A nanobody for a helical surface of ribosomal protein uS10

The target is the small ribosomal subunit protein uS10 from Candidatus Nasuia deltocephalinicola, possibly one domain of it. The binder is a nanobody, a single antibody domain that reaches its target mainly through three loops, CDR1 to CDR3.

Target, uS10: MKNIIRVYFIYYDFILLNKIIFKVKNLALDKKIKYTGPVFLPSKINRFAILRSPHVNKDSRDHFQIITHKRFIDFLDVNSYFILLLKDCFFFFGLDFKFKFLLNF
Starting nanobody: QVQLVESGGGLVQAGGSLRLSCAASGITLSRYPMGWYRQAPGKERELVAGIFSVGDDIYYADSVKGRFTISRDNAKNTVYLQMNSLKPEDTAVYYCAAWDSRNPRIAYWGQGTQVTVSS

Residue numbers count along each chain as shown, not by an antibody numbering scheme. The site lies on helices and poses a mixed problem. Its center is greasy: L27, Y81, L84, L85 and a run of three phenylalanines, F91, F92 and F93. Around that lie charges: K23, K31 and K87 are positive, D88 is negative, and D30 sits nearby. A binder has to cover the greasy part without burying a charge that has no partner.

In the starting model, binder residues P33, Y37, L47, F52, W99 and P104 cover the phenylalanines, with F52 also reaching L27, L85, D88 and C89. V54 sits against Y81, L84 and L85, Y59 lies on K23 and F93, S53 bonds to D88, and D57 pairs with K31.

Each round places one or more mutations on the incumbent, the best design so far, and a variant predicted to bind better takes its place. Every structure and every effect on binding described here is computed, not measured, so read each as a prediction.

1. Round 1 combines G50D+V54Q+Y59L, all in CDR2. The set is expected to reduce affinity greatly, and the incumbent stays. G50 only grazes F92, V54 packs against Y81, L84 and L85, and Y59 covers K23 and F93. The model finds no trustworthy placement for the variant, so its new contacts are unknown. A likely contributor is polarity, since Q54 would put an amide among greasy side chains, but the three changes can't be separated.

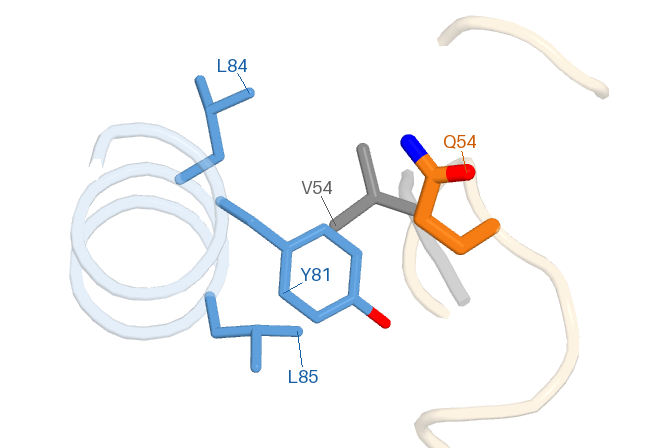
Close-up of V54Q near Y81, L84 and L85, with the old side chain gray, the new one orange and the target's residues blue; the variant is laid onto the earlier design's pose. Dashes in these pictures mark polar contacts in a single prediction; only those that persist from model to model count as bonds in the text.

2. Round 2 tests S53G+I58V in CDR2 with S101D in CDR3. Predicted affinity stays about the same, so the incumbent is kept. G53 loses the side-chain hydrogen bond that S53 makes to D88 but keeps the one from its backbone. V58 touches K23 as lightly as I58 did. D101 gives up a backbone hydrogen bond to K87 and is left with slight contact there. Perhaps the surviving backbone bond to D88 matters more than the serine's hydroxyl.

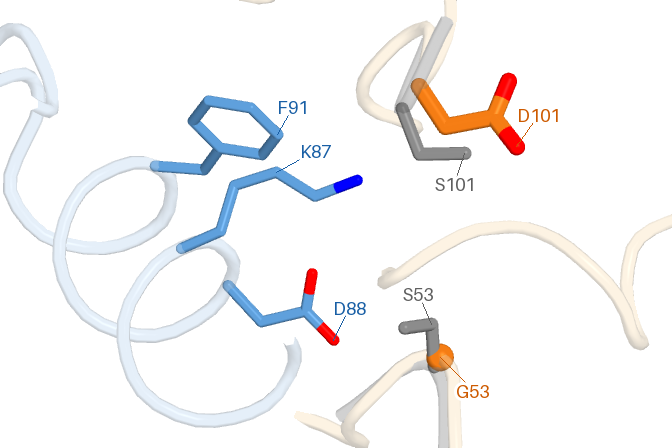
Close-up of S53G and S101D, with target residues K87, D88 and F91.

3. Round 3 pairs D57E in CDR2 with P104N in CDR3. The calculation disfavors the pair strongly, and the incumbent remains. D57 forms a salt bridge with K31 and packs on L85, although it also sits near the like-charged D30; P104 rests on F91. With the mutations, the modelled complex has no reliable arrangement. E57 keeps the negative charge but is longer, so size may be a problem there, though P104N could equally be responsible.

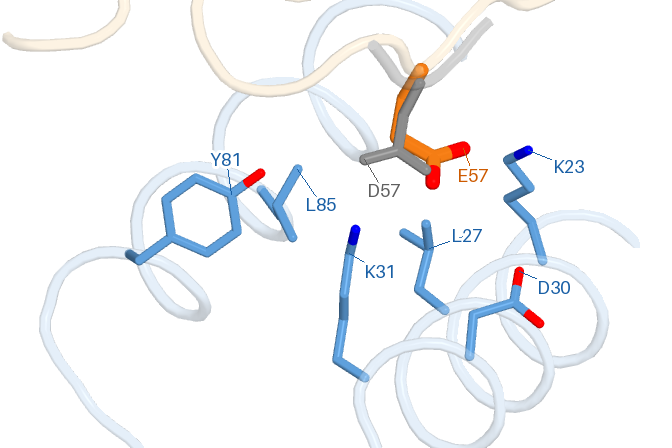
Close-up of D57E, with target residues K23, L27, D30, K31, Y81 and L85.

4. Round 4 makes one change, V54I in CDR2. It is expected to leave affinity essentially unchanged, and the incumbent holds. Both side chains pack on Y81, L84 and L85. Isoleucine is only slightly larger than valine and just as greasy, which probably explains why the swap makes so little difference.

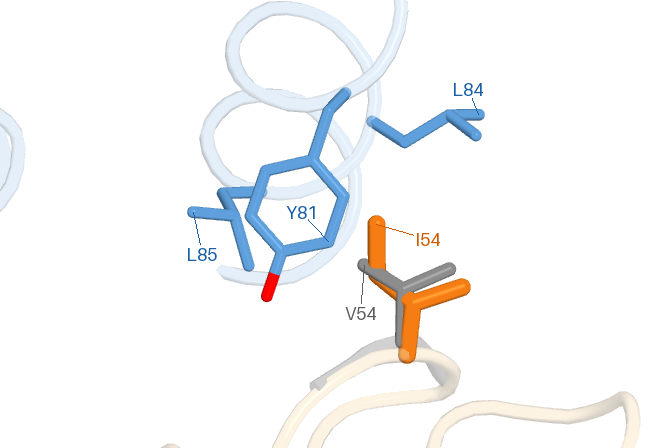
Close-up of V54I, with target residues Y81, L84 and L85.

5. Round 5 tries D57N alone in CDR2. No real shift in affinity is predicted, and the incumbent stays in place. The neutral N57 can't keep the salt bridge to K31, but it no longer sits as a like charge beside D30, it gains a hydrogen bond to Y81, and it still packs on L85. These gains and losses may roughly cancel.

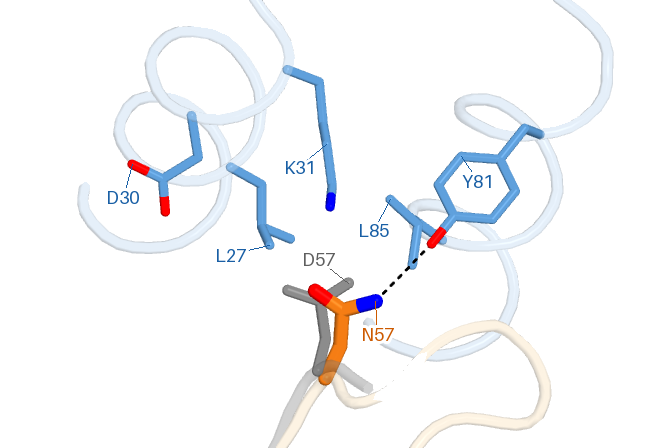
Close-up of D57N, with target residues L27, D30, K31, Y81 and L85.

6. Round 6 changes one CDR3 residue, W99F. The calculation favors it, and the variant becomes the incumbent. Both side chains pack on F91 and F92, so an aromatic ring still meets the target's rings. The smaller phenylalanine may simply fit this spot better. The contacts show no gain that would prove it, and the framework residue L47 even loses its packing on F93.

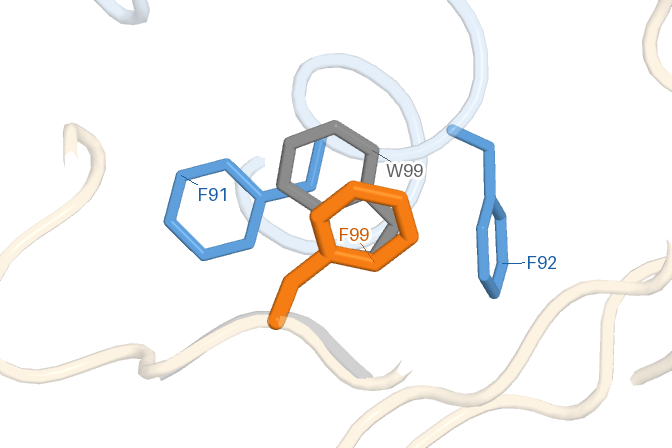
Close-up of W99F, with target residues F91 and F92.

7. Round 7 joins L29V in CDR1, S53R in CDR2 and I106M in CDR3. Together they are expected to enhance affinity, and the triple variant is the new incumbent. Residues 29 and 106 have no steady contact with the target before or after. S53 made two hydrogen bonds to D88; R53 keeps the backbone one, adds a salt bridge to D88 and packs on L84 and D88. L47 also regains F93. Opposite charges make R53 the natural candidate for the gain, but no variant tests it alone.

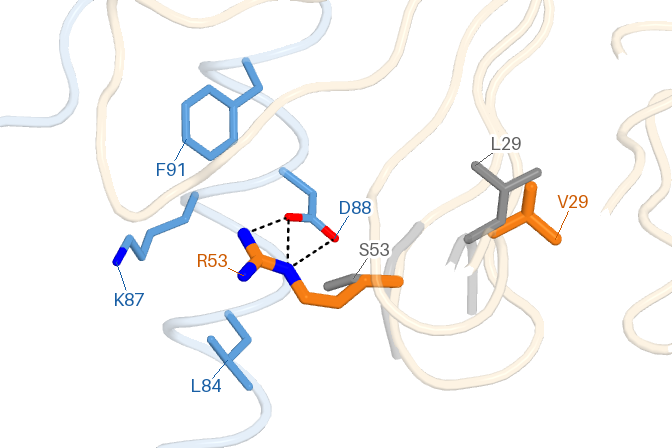
Close-up of S53R and L29V, with target residues L84, K87, D88 and F91.

8. Round 8 puts P33T in CDR1 together with I51Y in CDR2. A large loss of affinity is predicted, and the incumbent is unchanged. P33 packs on D88 and F92, while I51 barely reaches F92. The modelled variant doesn't settle into a dependable position, so what T33 and Y51 would touch is unknown. Tyrosine is much bulkier than isoleucine and may crowd the loop, but the polar T33 is also a suspect.

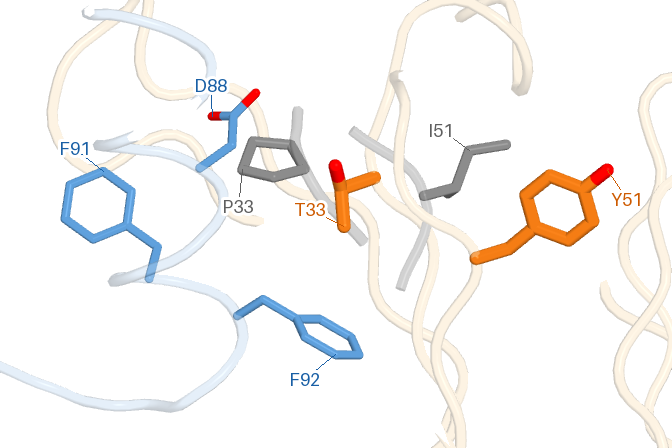
Close-up of P33T and I51Y, with target residues D88, F91 and F92.

9. Round 9 combines G35Y in CDR1 with R53K+V54D in CDR2. The set is strongly disfavored by the calculation, leaving the incumbent as it was. G35 lightly touches F92, R53 holds D88 and packs on L84, and V54 packs on Y81, L84 and L85. No believable pose emerges for the variant. K53 would keep the positive charge, so a more likely weak point is D54, a charge placed among greasy neighbors. That remains unproven, with G35Y changed as well.

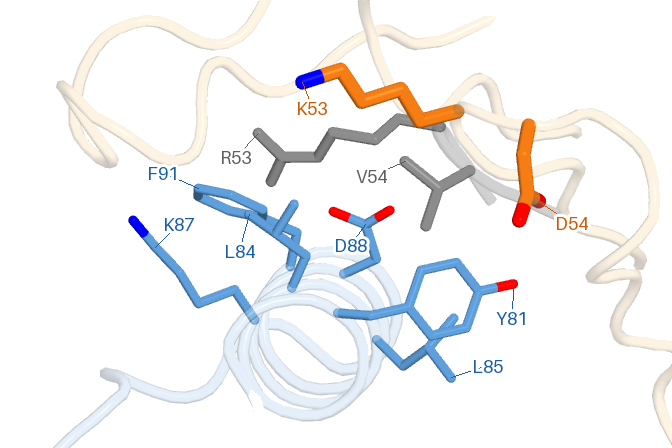
Close-up of R53K and V54D near Y81, L84, L85, K87, D88 and F91, with the variant laid onto the earlier design's pose.

10. Round 10 introduces G35K in CDR1 and R53N+Y59R in CDR2. Affinity is expected to fall sharply, so the incumbent carries on. R53 pairs with D88, and Y59 lies over K23 and F93. The variant's position can't be modelled with confidence. One plausible cost is charge: N53 can't form a salt bridge with D88, and R59 would bring a positive charge toward K23. The result belongs to all three mutations together.

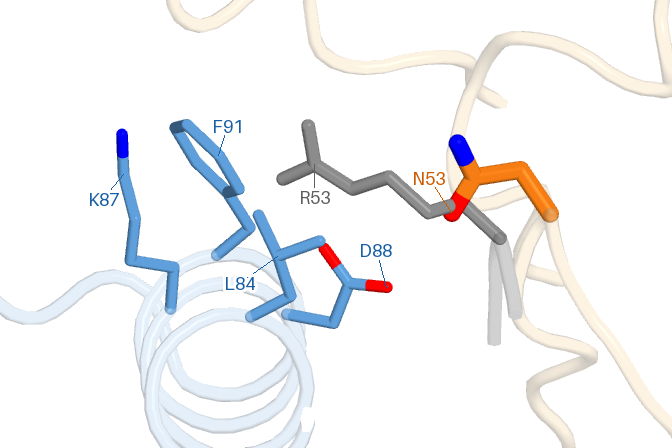
Close-up of R53N near L84, K87, D88 and F91, with the variant laid onto the earlier design's pose.

11. Round 11 tests G50V+I58E, both in CDR2. The predicted loss is again large, and the incumbent is retained. G50 only brushes F92, while I58 makes a backbone hydrogen bond to K23. The variant gives no pose worth interpreting. A negative E58 near K23 looks reasonable on charge alone, so the added bulk at position 50 may be the trouble, but the pair doesn't settle it.

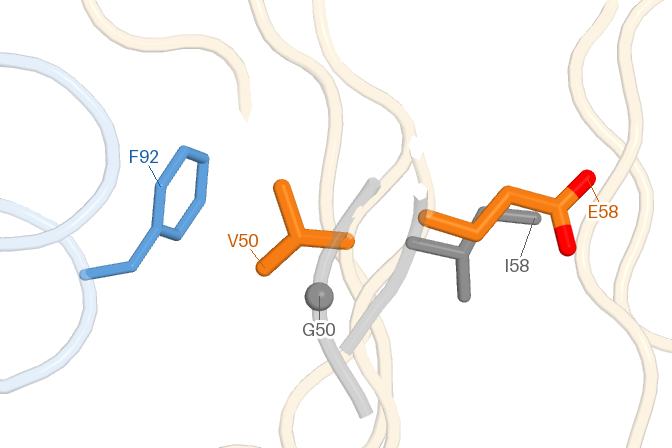
Close-up of G50V and I58E, with target residue F92.

12. Round 12 changes two CDR2 neighbors, V54M+G55A. The pair is expected to reduce affinity by a wide margin, and the incumbent is kept. Here the modelled contacts can be compared: V54 packs on Y81, L84 and L85, but M54 keeps only Y81. A55 loses the faint touch G55 had on Y81, and S101 comes away from F91. The longer methionine seems to fill this greasy spot less well than valine, though G55A may share the blame.

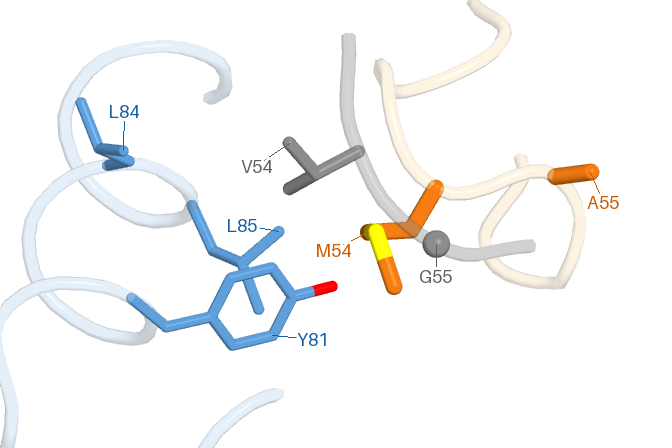
Close-up of V54M and G55A, with target residues Y81, L84 and L85.

13. Round 13 carries F52I+D57E in CDR2 and S101E in CDR3. The calculation disfavors this set heavily, and the incumbent survives. F52 is the broadest contact, covering K23, L27, L85, D88, C89 and F92; D57 pairs with K31, and S101 packs on F91. Once more the variant has no pose to rely on. Isoleucine is greasy but has no aromatic ring and covers less surface, which may cost contact. The other two changes could matter as much.

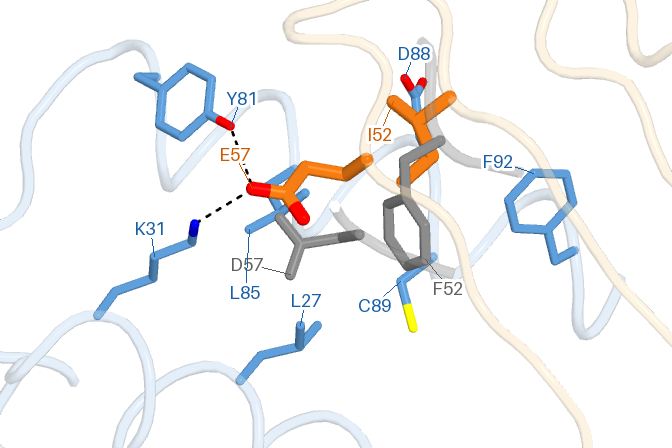
Close-up of F52I and D57E, with target residues L27, K31, Y81, L85, D88, C89 and F92.

14. Round 14 tries Y59F in CDR2 with S101F in CDR3. Affinity is predicted to drop, though less severely than in the round before, and the incumbent stands. Both new phenylalanines keep the contacts of the residues they replace: F59 on K23 and F93, F101 on F91. The losses appear nearby, where F52 no longer packs on K23 and I58 loses its backbone hydrogen bond to K23. The larger side chain at 101 may disturb the fit, but the contacts don't say which mutation is at fault.

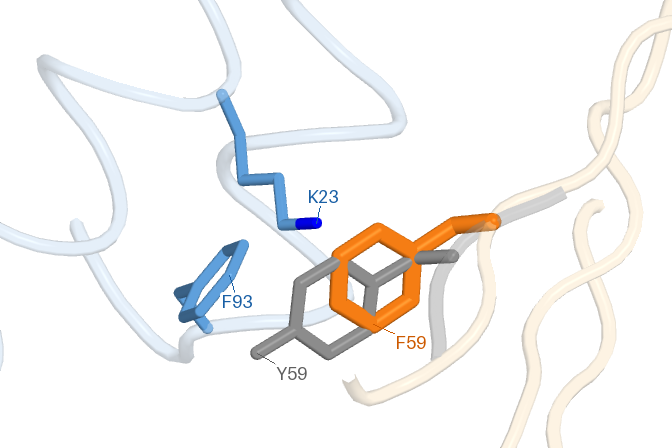
Close-up of Y59F, with target residues K23 and F93.

15. Round 15 pairs G55S with Y59F, both in CDR2. A steep fall in affinity is expected, and the incumbent goes on. S55 lightly touches Y81 and L85, where G55 touched only Y81. F59 still packs on K23 and F93, but D57 loses its packing on L85. That lost contact is small beside the size of the predicted drop, so the contacts explain only part of it.

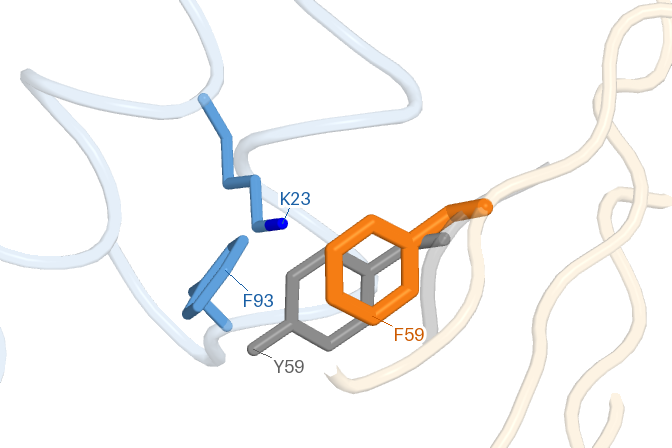
Close-up of Y59F, with target residues K23 and F93.

16. Round 16 returns to D57N alone, now on a changed incumbent. This time the mutation is expected to reduce affinity greatly, and it is not carried forward. N57 again trades the K31 salt bridge for a hydrogen bond to Y81 and keeps L85. Losing a charge pair is a plausible cost, yet the same exchange of contacts was close to neutral in round 5. The contacts don't show why the background matters so much.

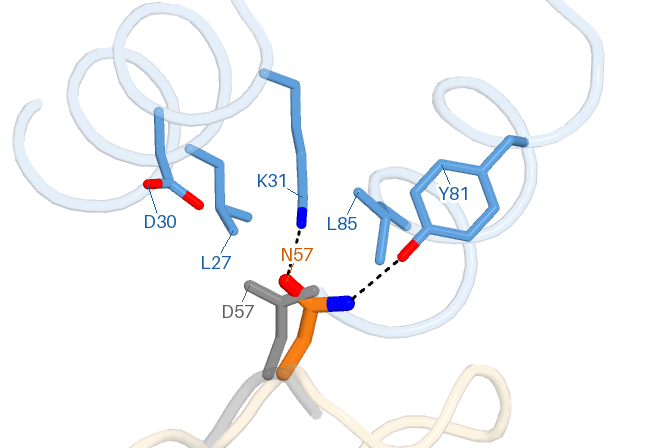
Close-up of D57N, with target residues L27, D30, K31, Y81 and L85.

17. Round 17 joins I58T in CDR2 with P104G in CDR3. The pair is favored by the calculation and becomes the incumbent. T58 keeps the backbone hydrogen bond to K23. P104 by now only grazes F91, and G104 gives up even that. No new contact accounts for the gain, and the two mutations are not separated.

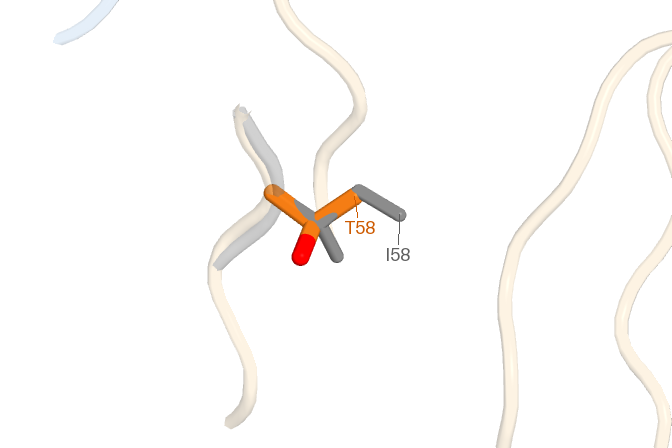
Close-up of I58T, with no target residue close enough to be drawn.

18. Round 18 tests F99A alone in CDR3. It is expected to reduce affinity, so the incumbent stays. F99 packs on F91 and F92; A99 keeps only F91. S101 also loses F91, while P33 gains it. Alanine has no ring and little surface, which probably leaves the target's phenylalanines less well covered.

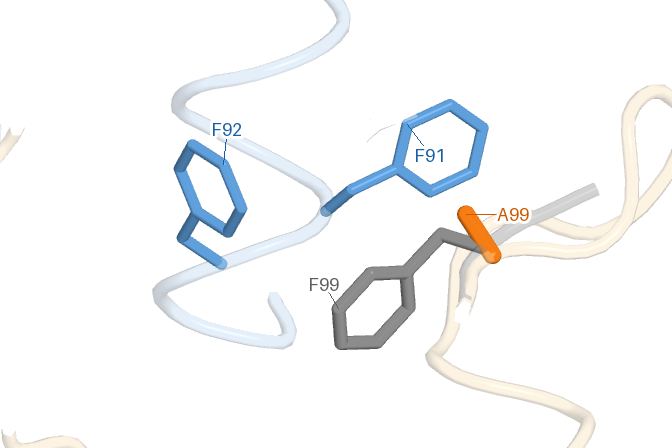
Close-up of F99A, with target residues F91 and F92.

19. Round 19 repeats F99A and adds R31N in CDR1. The calculation disfavors the pair too, and the incumbent is unchanged. Residue 31 has no steady target contact as arginine or as asparagine. A99 again loses F92, and S101 again leaves F91, although M106 now packs on F92. The missing ring at 99 is the likelier cause, since F99A alone also lowers predicted affinity.

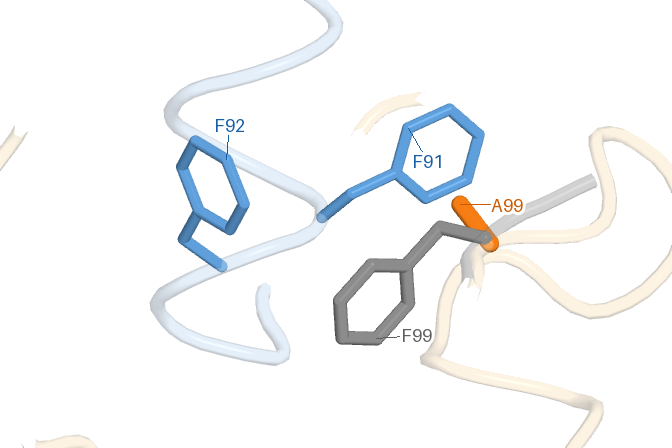
Close-up of F99A, with target residues F91 and F92.

The best design is therefore the variant from round 17. It carries L29V, S53R, I58T, W99F, P104G and I106M, and is predicted to bind far better than the start, through an interface modelled with moderate confidence.

Final nanobody: QVQLVESGGGLVQAGGSLRLSCAASGITVSRYPMGWYRQAPGKERELVAGIFRVGDDTYYADSVKGRFTISRDNAKNTVYLQMNSLKPEDTAVYYCAAFDSRNGRMAYWGQGTQVTVSS

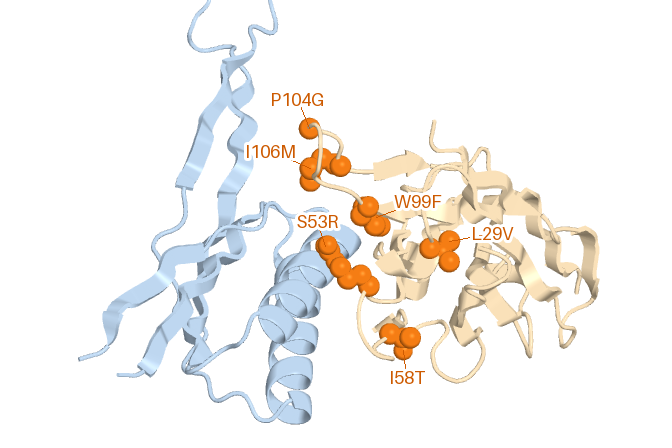
The whole final complex, with the target pale blue, the binder pale orange and the side chains that differ from the start shown as orange spheres.

What this target wants, as far as the predictions favor anything, is a greasy, partly aromatic surface with a few well-placed charges. The clearest case is position 99, which needs an aromatic ring against F91 and F92: phenylalanine is preferred to tryptophan, and alanine loses both times. Position 54 wants a compact, branched, greasy side chain for the patch around Y81 and L85. Valine and isoleucine serve equally, while glutamine, aspartate and methionine appear only in sets that lose badly.

For the charges, arginine at 53 suits D88, but its gain came alongside two other changes. Aspartate at 57 is the safest partner for K31. Asparagine is neutral in one background and costly in another, and glutamate appears only in losing combinations.

Other positions call for caution. F52 makes the widest contact and is best left aromatic, though its one replacement was tested with others. Y59 is best kept, since leucine, arginine and phenylalanine all occur in losing sets. Position 58 keeps its backbone bond to K23 as threonine, and glycine is accepted at 104, but those two changes were tested only as a pair. P33 and the small residues G35, G50 and G55 also look best unchanged; every set that altered them lost heavily, though never with one change alone. Y37 and L47 contact the phenylalanines but were never varied, so their importance is untested.

The main things to avoid are polar or charged groups in the greasy patch, extra bulk where the loops run close to the target, and the loss of the ring at 99.